# Reading an antibody interface on the kinase RsbW

A methionine, flanked by two arginines, sits on a helical face of RsbW, a serine/threonine-protein kinase from Actinomycetes. The binder aimed at this face is an antibody Fv, numbered sequentially along each chain. All structures and outcomes here come from computational prediction, and none has been checked by experiment.

Target: MTDAVVIEHSLHACVDPDCLGKVHALVEQLWAESVDVAEIDRILFESAVLEIAGNIVQHSVSDQPILCNLTLRIYPTRLEAVFCDTAEEAAVDVESATMPDDLAESGRGLAMTKRALDQLSYQREGHVNCWRLSRTRTG

Starting design: VH: EVQLQQSGAELVRPGASVKLSCTASGFTISLSFIHWVKQRPEQGLEWIGRIIAAIDWTEYDPSFQGKATITADTSSNTAYLELSSLTSEDTAVYYCTRSTVRHYGAMDYWGQGTSVTVSS VL: DIQMTQSPASLSASVGETVTITCRASGNIYKYLAWYQQKQGKSPQLLVYNANKLADGVPSRFSGSGSGTQYSLKINSLQPEDFGSYYCQHVYLGSPATFGGGTKLEVK

This is the structural model for those sequences.
Amino acid sequence: MTDAVVIEHSLHACVDPDCLGKVHALVEQLWAESVDVAEIDRILFESAVLEIAGNIVQHSVSDQPILCNLTLRIYPTRLEAVFCDTAEEAAVDVESATMPDDLAESGRGLAMTKRALDQLSYQREGHVNCWRLSRTRTG
Amino acid sequence: EVQLQQSGAELVRPGASVKLSCTASGFTISLSFIHWVKQRPEQGLEWIGRIIAAIDWTEYDPSFQGKATITADTSSNTAYLELSSLTSEDTAVYYCTRSTVRHYGAMDYWGQGTSVTVSS
Amino acid sequence: DIQMTQSPASLSASVGETVTITCRASGNIYKYLAWYQQKQGKSPQLLVYNANKLADGVPSRFSGSGSGTQYSLKINSLQPEDFGSYYCQHVYLGSPATFGGGTKLEVK
């Protein structure tokens, strides 16, 4: 049993309106190189990745340009995404899928996203926000 | 060929309930988001809600909360819309439609529509 | 929630003309915008997604453009089969779909 076989792609970008298109392209590249990720896993994982990316684009706050690093990984047993960004700390409660009042629409999408994943977490690590997404593969 | 086949026209009395069906062929409904859309005579399109059967997720526009119930049966590849406590305001054509991530959530295939007439 | 304002509500044009229909969002929708055509008595059909991408089988005389809050559908050299109603839609995977009010395109 090894989780060492990994297909990995990363994106480094400033957070801007074009960022969602770049995330889309990265995910499509990941699927083009995958070796048999089940279609349902691809659809649900991709939906989750785009929802989190959209939340970062729409709701991140900073007095400086916001940098984002997205890493996508395929393991034999799971799919993983890690977003890290340089925005100010987000006011989010992942367990209850709630956001501040001005982000209420995003909270509904966050609740759907939690249903698509086995793990969704947010942590502030130093001056960086990190989102971690994981979905166990069905095949 | 992708198709969404909806159930036939309904003529119902006020206060009754109706359950509309939408059967998919050419794709599996658990691999798509299935939406329901209302169109009243001579009016535009109103989104009712959606179901993502693979994760047992349903979501409604606030104006349809308590009016509409969306369900799916993945074994028959069929989605349903139930409308309760019908009034004349519910007289409309109801469409089921599909969206996927690959069209950025846009609705790429539509059923033929089901006419519901609520007569007093 | 995002409100979509579509204009004009109706438009008369002749075959061969070029027309433009516009859609304004109450806030930035990040190109999560689709266009649909609905002919009389028929279901809507997808024309454009992600603001500027044509759906399969849609003739190249259709084009979408825009960003931020302002979006347009342009139809070059109208054909007889292009008359009908057109709807814009804000649709994002994690949020309710919101349709514009529609534009009825009629033959002059």

That methionine is the target's Met112, between Arg108 and Arg115. Binder positions are marked heavy-chain or light-chain, and unmarked residues are the target's.

## The first loops and the light-chain CDR3

Trial 1 combines heavy-chain Leu31His and Arg102Trp with light-chain Tyr30Glu. The leucine rests against Glu39, Ile40 and Ile43, the arginine has no stable contact, and the tyrosine covers Pro17, Val57 and Gln58. The variant is predicted to bind far worse than the start. It has no reliable pose, though making two largely nonpolar contacts more polar is a plausible cause.

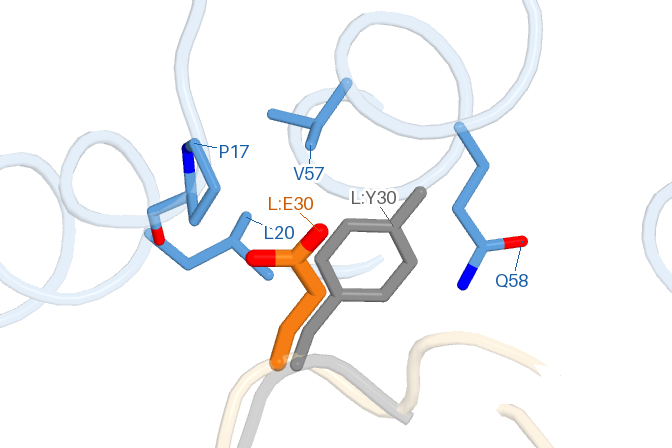
Light-chain Tyr30Glu, overlaid on the earlier pose near Pro17, Leu20, Val57 and Gln58, with the old side chain gray, the new one orange and target residues blue. In every panel, a dashed line is a polar contact in that particular model; the text follows the consensus of the predictions, so the two can differ.

Trial 2 makes light-chain Tyr30His, Tyr92Arg and Leu93Tyr. The first tyrosine lies as above, the second only grazes Leu50, Glu51, Gly54 and Asn55, and the leucine meets Ser47. Together they are predicted to boost binding, and this becomes the running best. The histidine keeps Val57 and Gln58, and the new tyrosine keeps Ser47. The arginine lies against Gly54, forms a salt bridge with Glu51 and hydrogen-bonds to Asn55 and Gln58. That polar network may explain the gain, but it is not tested alone.

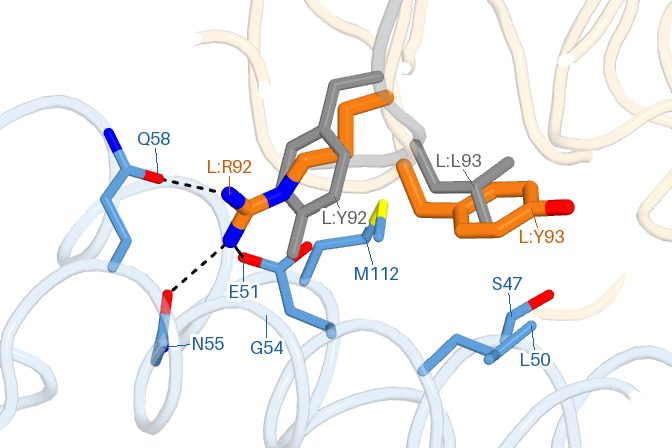
Light-chain Tyr92Arg and Leu93Tyr near Ser47, Glu51, Gly54, Asn55 and Gln58.

Trial 3 is light-chain Gly94Ala, where the glycine's backbone hydrogen-bonds to Glu51 and Gly109. Predicted binding is about unchanged, so the glycine stays. Alanine packs against Glu51, Gly109 and Met112, perhaps offsetting the loss of those bonds.

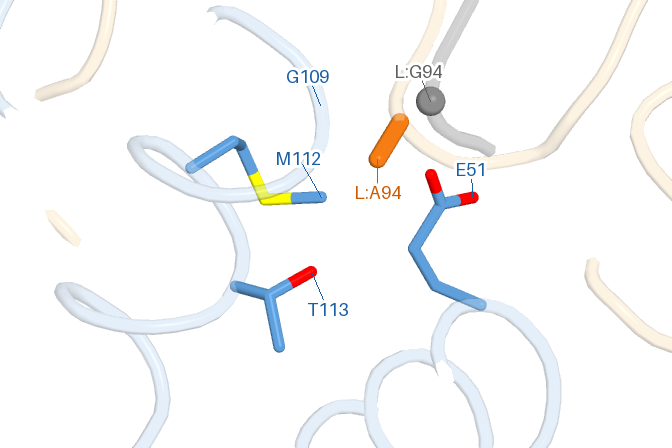
Light-chain Gly94Ala beside Glu51, Gly109 and Met112.

## Around Met112, His24 and Leu20

Trial 4 brings heavy-chain Phe33Tyr, Arg50Ala and Tyr104Gln. The phenylalanine contacts Met112, the arginine brushes it, and the tyrosine leans on His24. This set is predicted to diminish binding sharply. No dependable pose emerges, so the cause cannot be traced.

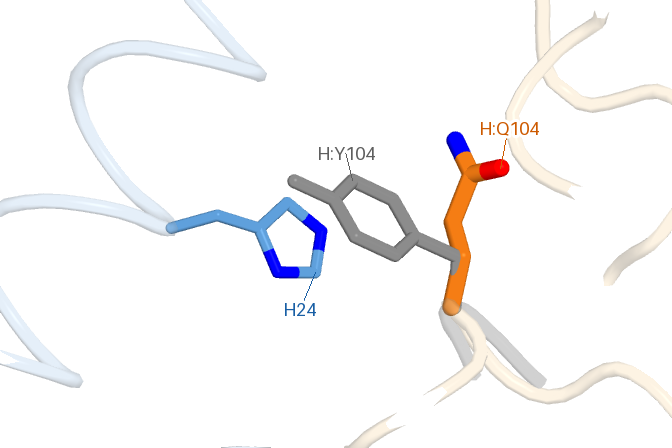
Heavy-chain Tyr104Gln, overlaid on the earlier pose beside His24.

Trial 5 pairs light-chain Tyr32Phe, at a contact with Leu20, and Arg92Ile, at the Glu51 salt bridge. The pair is predicted to bind worse. Phenylalanine moves to His24, isoleucine finds no steady partner, and light-chain Gly94 and Ser95 lose hydrogen bonds. The loop's weakened polar attachment may contribute.

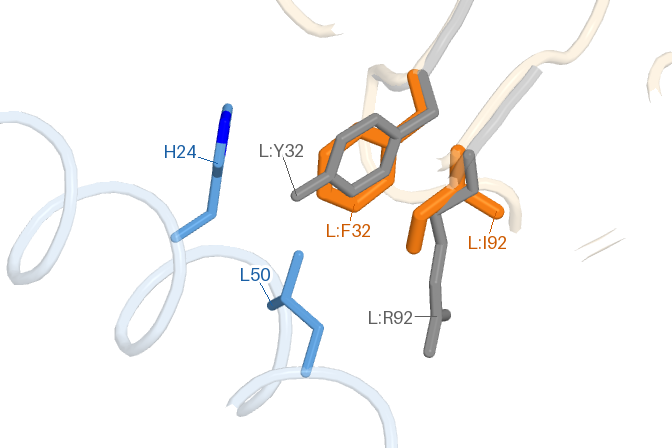
Light-chain Arg92Ile and Tyr32Phe near His24 and Leu50, with the old binder overlaid on the new pose.

Trial 6 changes the same two sites, as light-chain Tyr32Asn and Arg92Pro, and adds heavy-chain Ala54Phe, where alanine fits against Ile40 and Leu44. Predicted binding drops steeply. Asparagine hardly reaches Leu20, proline has no stable contact, and phenylalanine retains only Ile40. Crowding there or a distorted light-chain loop could be responsible.

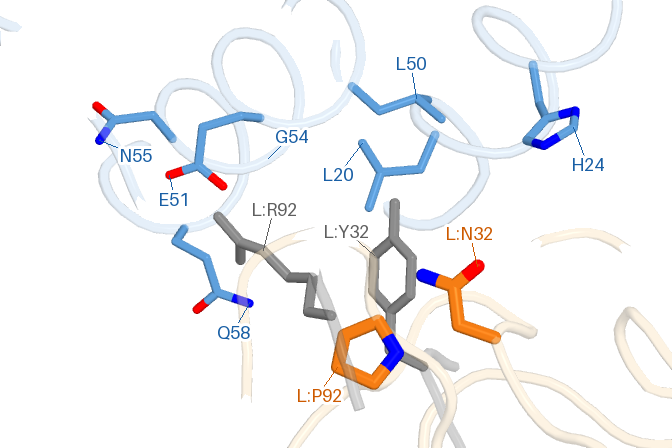
Light-chain Arg92Pro and Tyr32Asn near Leu20, His24, Glu51 and Asn55.

## The helix around Ser47

Trial 7 again replaces the Leu20 contact and the salt bridge, with light-chain Tyr32Val and Arg92Gly, alongside heavy-chain Val101Met, whose valine touches Glu46 and Ser47. The variant is predicted to bind about as well as the running best and is not kept. Both light-chain positions largely let go, while methionine extends to Leu50. That reach may compensate, and the arginine is evidently not indispensable.

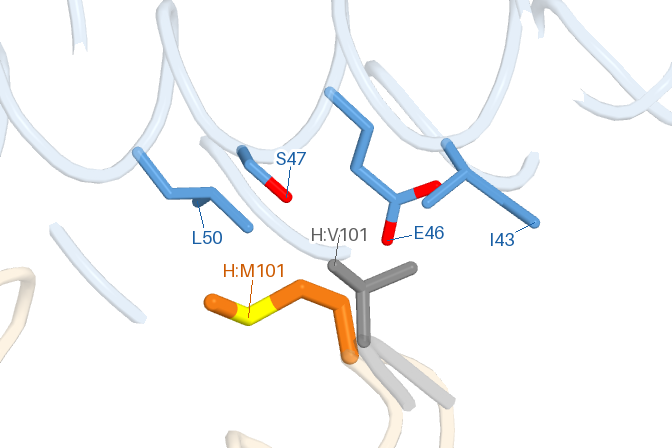
Heavy-chain Val101Met beside Ile43, Glu46, Ser47 and Leu50.

Trial 8 takes that same valine through heavy-chain Val101His and adds light-chain Pro96Val, where proline just skims Arg108. The result is predicted to bind better and becomes the running best. Histidine contacts Glu46, Ser47 and Leu50 and hydrogen-bonds to Ser47, while the new valine settles against Arg108. A ring that both packs and hydrogen-bonds seems suited to this mixed surface, though either change could supply the gain.

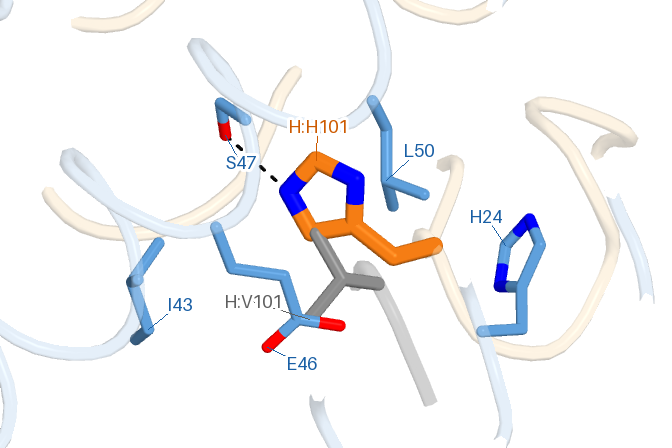
Heavy-chain Val101His near Ile43, Glu46, Ser47 and Leu50.

Trial 9 alters two aromatics, heavy-chain Phe33Trp at Met112 and light-chain Tyr32Phe at Leu20. These changes are predicted to diminish binding. Tryptophan keeps Met112, and the new phenylalanine adds Gly54, Val57 and Gln58. However, heavy-chain His101 leaves Ser47 for Glu46, so the broader packing may come at the expense of the fit nearby.

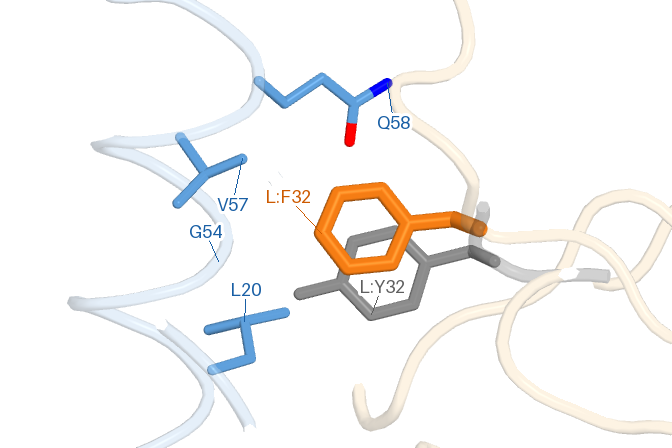
Light-chain Tyr32Phe among Leu20, Gly54, Val57 and Gln58.

Trial 10 is light-chain Tyr93Thr alone, at a tyrosine that by now only grazes Glu51. It is predicted to boost binding and is carried forward. Threonine makes just faint contact with Ser47 and Glu51, but heavy-chain His101 gains hydrogen bonds to the backbone of Ile43 and Ser47, and light-chain His30 reaches Leu20. The smaller side chain may let its neighbours seat better, although the salt bridge from heavy-chain Glu59 to Arg108 and some hydrogen bonds disappear.

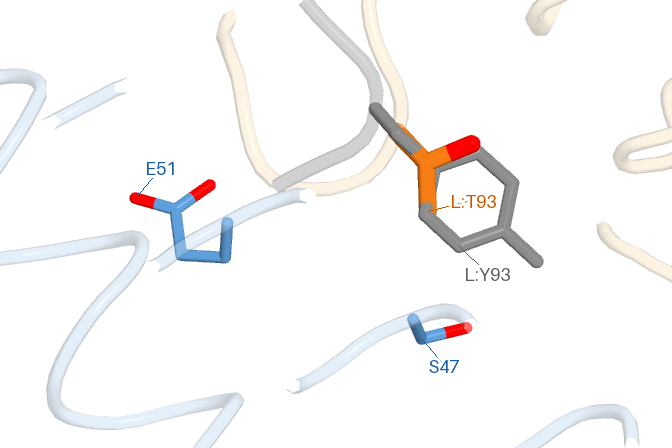
Light-chain Tyr93Thr beside Ser47 and Glu51.

## The Ile43 patch and the CDR3 loops

Trial 11 combines heavy-chain Leu31Ser and Phe33Trp. The leucine covers Glu39, Ile40 and Ile43, and the phenylalanine now lightly touches Ile43 and Ser47. This design is predicted to bind much worse. Serine scarcely reaches Ile43, tryptophan sits on Met112, and heavy-chain His101 loses Ile43. Uncovering the isoleucines is a likely cost, and the larger ring may add to it.

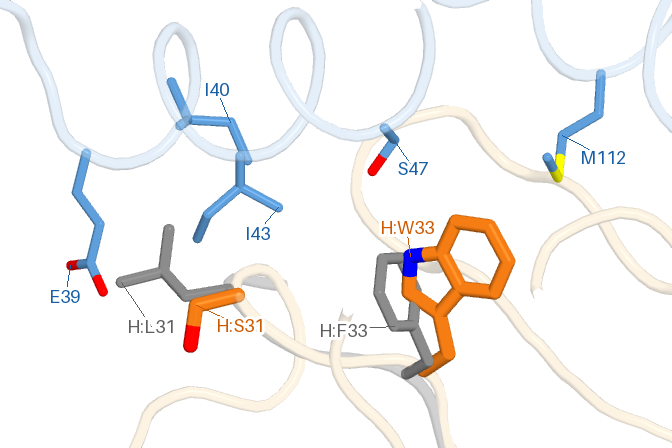
Heavy-chain Leu31Ser and Phe33Trp near Glu39, Ile40, Ile43 and Met112.

Trial 12 makes heavy-chain His101Val with light-chain Thr93Tyr and Gly94Ala. The histidine spans Ile43, Glu46, Ser47 and Leu50, while the other two now touch only lightly, around Glu51. The combination is predicted to bind worse. Tyrosine picks up Leu50 and alanine meets Glu51 and Met112, but valine keeps only Glu46 and Ser47. Its side chain cannot hydrogen-bond, which probably adds to any cost of restoring the tyrosine.

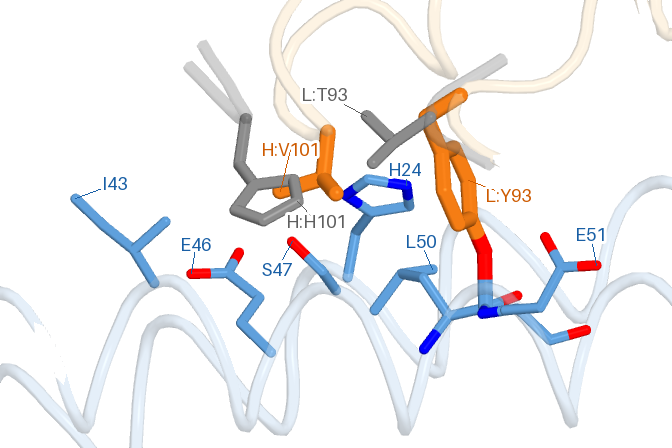
Heavy-chain His101Val and light-chain Thr93Tyr near Ile43, Glu46, Ser47, Leu50 and Glu51.

## The heavy-chain CDR2 and its surroundings

Trial 13 joins heavy-chain Thr58Ile, at a position with no stable contact, to light-chain Thr93Tyr, where threonine brushes Ser47 and Glu51. Predicted binding falls. Isoleucine stays clear of the target and tyrosine presses on Ser47, while heavy-chain Ile52 loses Met112 and heavy-chain Ala54 loses Ile40 and Leu44. The bulky ring may again disturb the fit elsewhere.

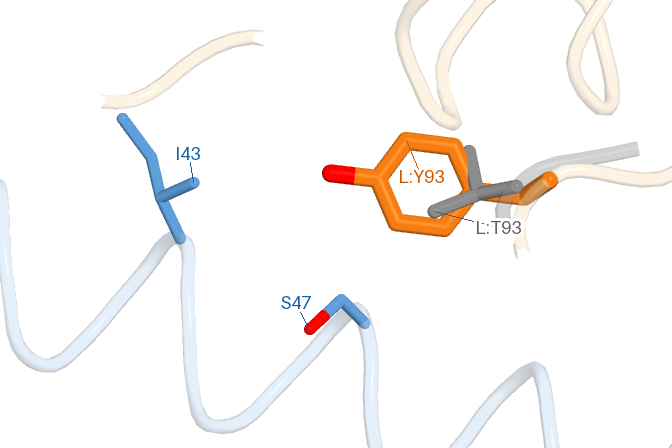
Light-chain Thr93Tyr beside Ile43 and Ser47.

Trial 14 makes heavy-chain Ala53Leu with light-chain Val91Ser and Gly94Ala. The first two positions have no steady partner, and the glycine skims Glu51, Glu105, Gly109 and Met112. Binding is predicted to stay about level, and the running best stands. None of the new side chains makes firm contact, which may explain the indifference.

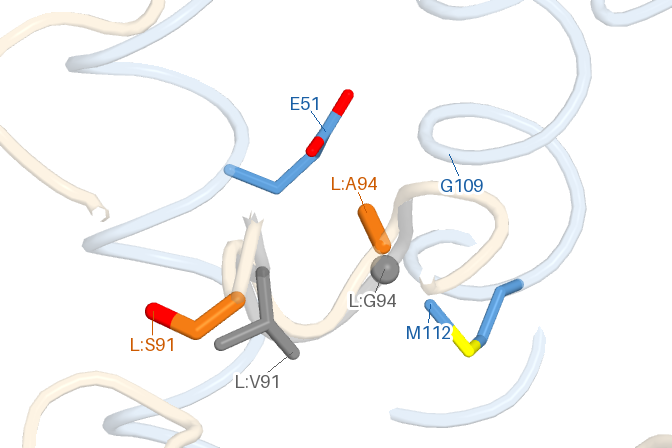
Light-chain Gly94Ala and Val91Ser near Glu51, Gly109 and Met112.

Trial 15 pairs heavy-chain Ala54Leu, against Ile40 and Leu44, with light-chain Tyr32Leu, where tyrosine contacts Leu20 and now hydrogen-bonds to His24. The pair is predicted to diminish binding greatly. Both leucines keep the packing, but the His24 bond goes, heavy-chain Ile55 loses packing with Met112 and Arg115, and heavy-chain Asp56 loses its backbone bond to Arg115. Extra bulk may be levering the heavy-chain loop away.

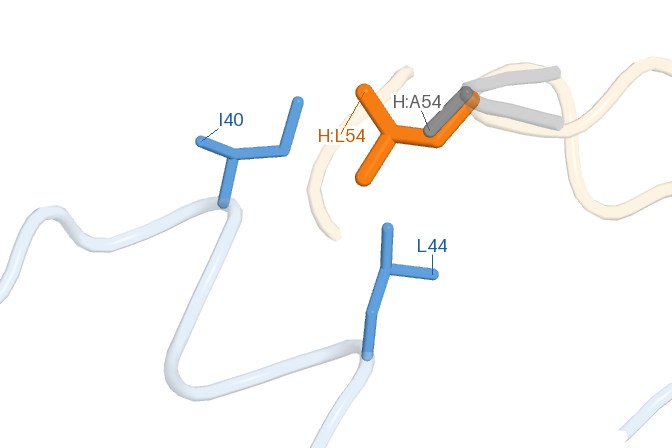
Heavy-chain Ala54Leu against Ile40 and Leu44.

## What this surface asks of a binder

The overall best is the trial 10 design, with heavy-chain Val101His and light-chain Tyr30His, Tyr92Arg, Leu93Thr and Pro96Val. It is predicted to bind far better than the start, with a confidently modelled interface.

Final design: VH: EVQLQQSGAELVRPGASVKLSCTASGFTISLSFIHWVKQRPEQGLEWIGRIIAAIDWTEYDPSFQGKATITADTSSNTAYLELSSLTSEDTAVYYCTRSTHRHYGAMDYWGQGTSVTVSS VL: DIQMTQSPASLSASVGETVTITCRASGNIHKYLAWYQQKQGKSPQLLVYNANKLADGVPSRFSGSGSGTQYSLKINSLQPEDFGSYYCQHVRTGSVATFGGGTKLEVK

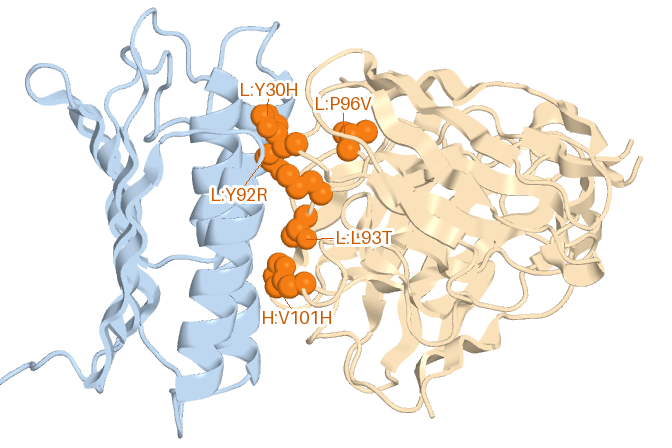
The final complex, with the target pale blue, the binder pale orange and side chains that differ from the start as orange spheres.

The predictions favor nonpolar cover for Ile40, Ile43 and Leu44, provided by heavy-chain Leu31 and a small heavy-chain Ala54. Heavy-chain Ile52, Ile55 and Trp57 gather around Met112, and that loop's backbone holds Arg115.

Along the Ser47 helix, they favor heavy-chain His101 for packing and hydrogen bonding, with a compact threonine at light-chain 93. Light-chain Arg92 suits Glu51, although it can be replaced in some combinations. Light-chain His30 and Tyr32 cover Leu20, heavy-chain Tyr104 meets His24, and light-chain Ser95 hydrogen-bonds to Glu105.

The clearest thing to avoid is tyrosine in place of threonine at light-chain 93. The predictions also disfavor polar residues at heavy-chain 31, larger ones at heavy-chain 33 and 54, and phenylalanine at light-chain 32, though each of these appears only alongside other changes.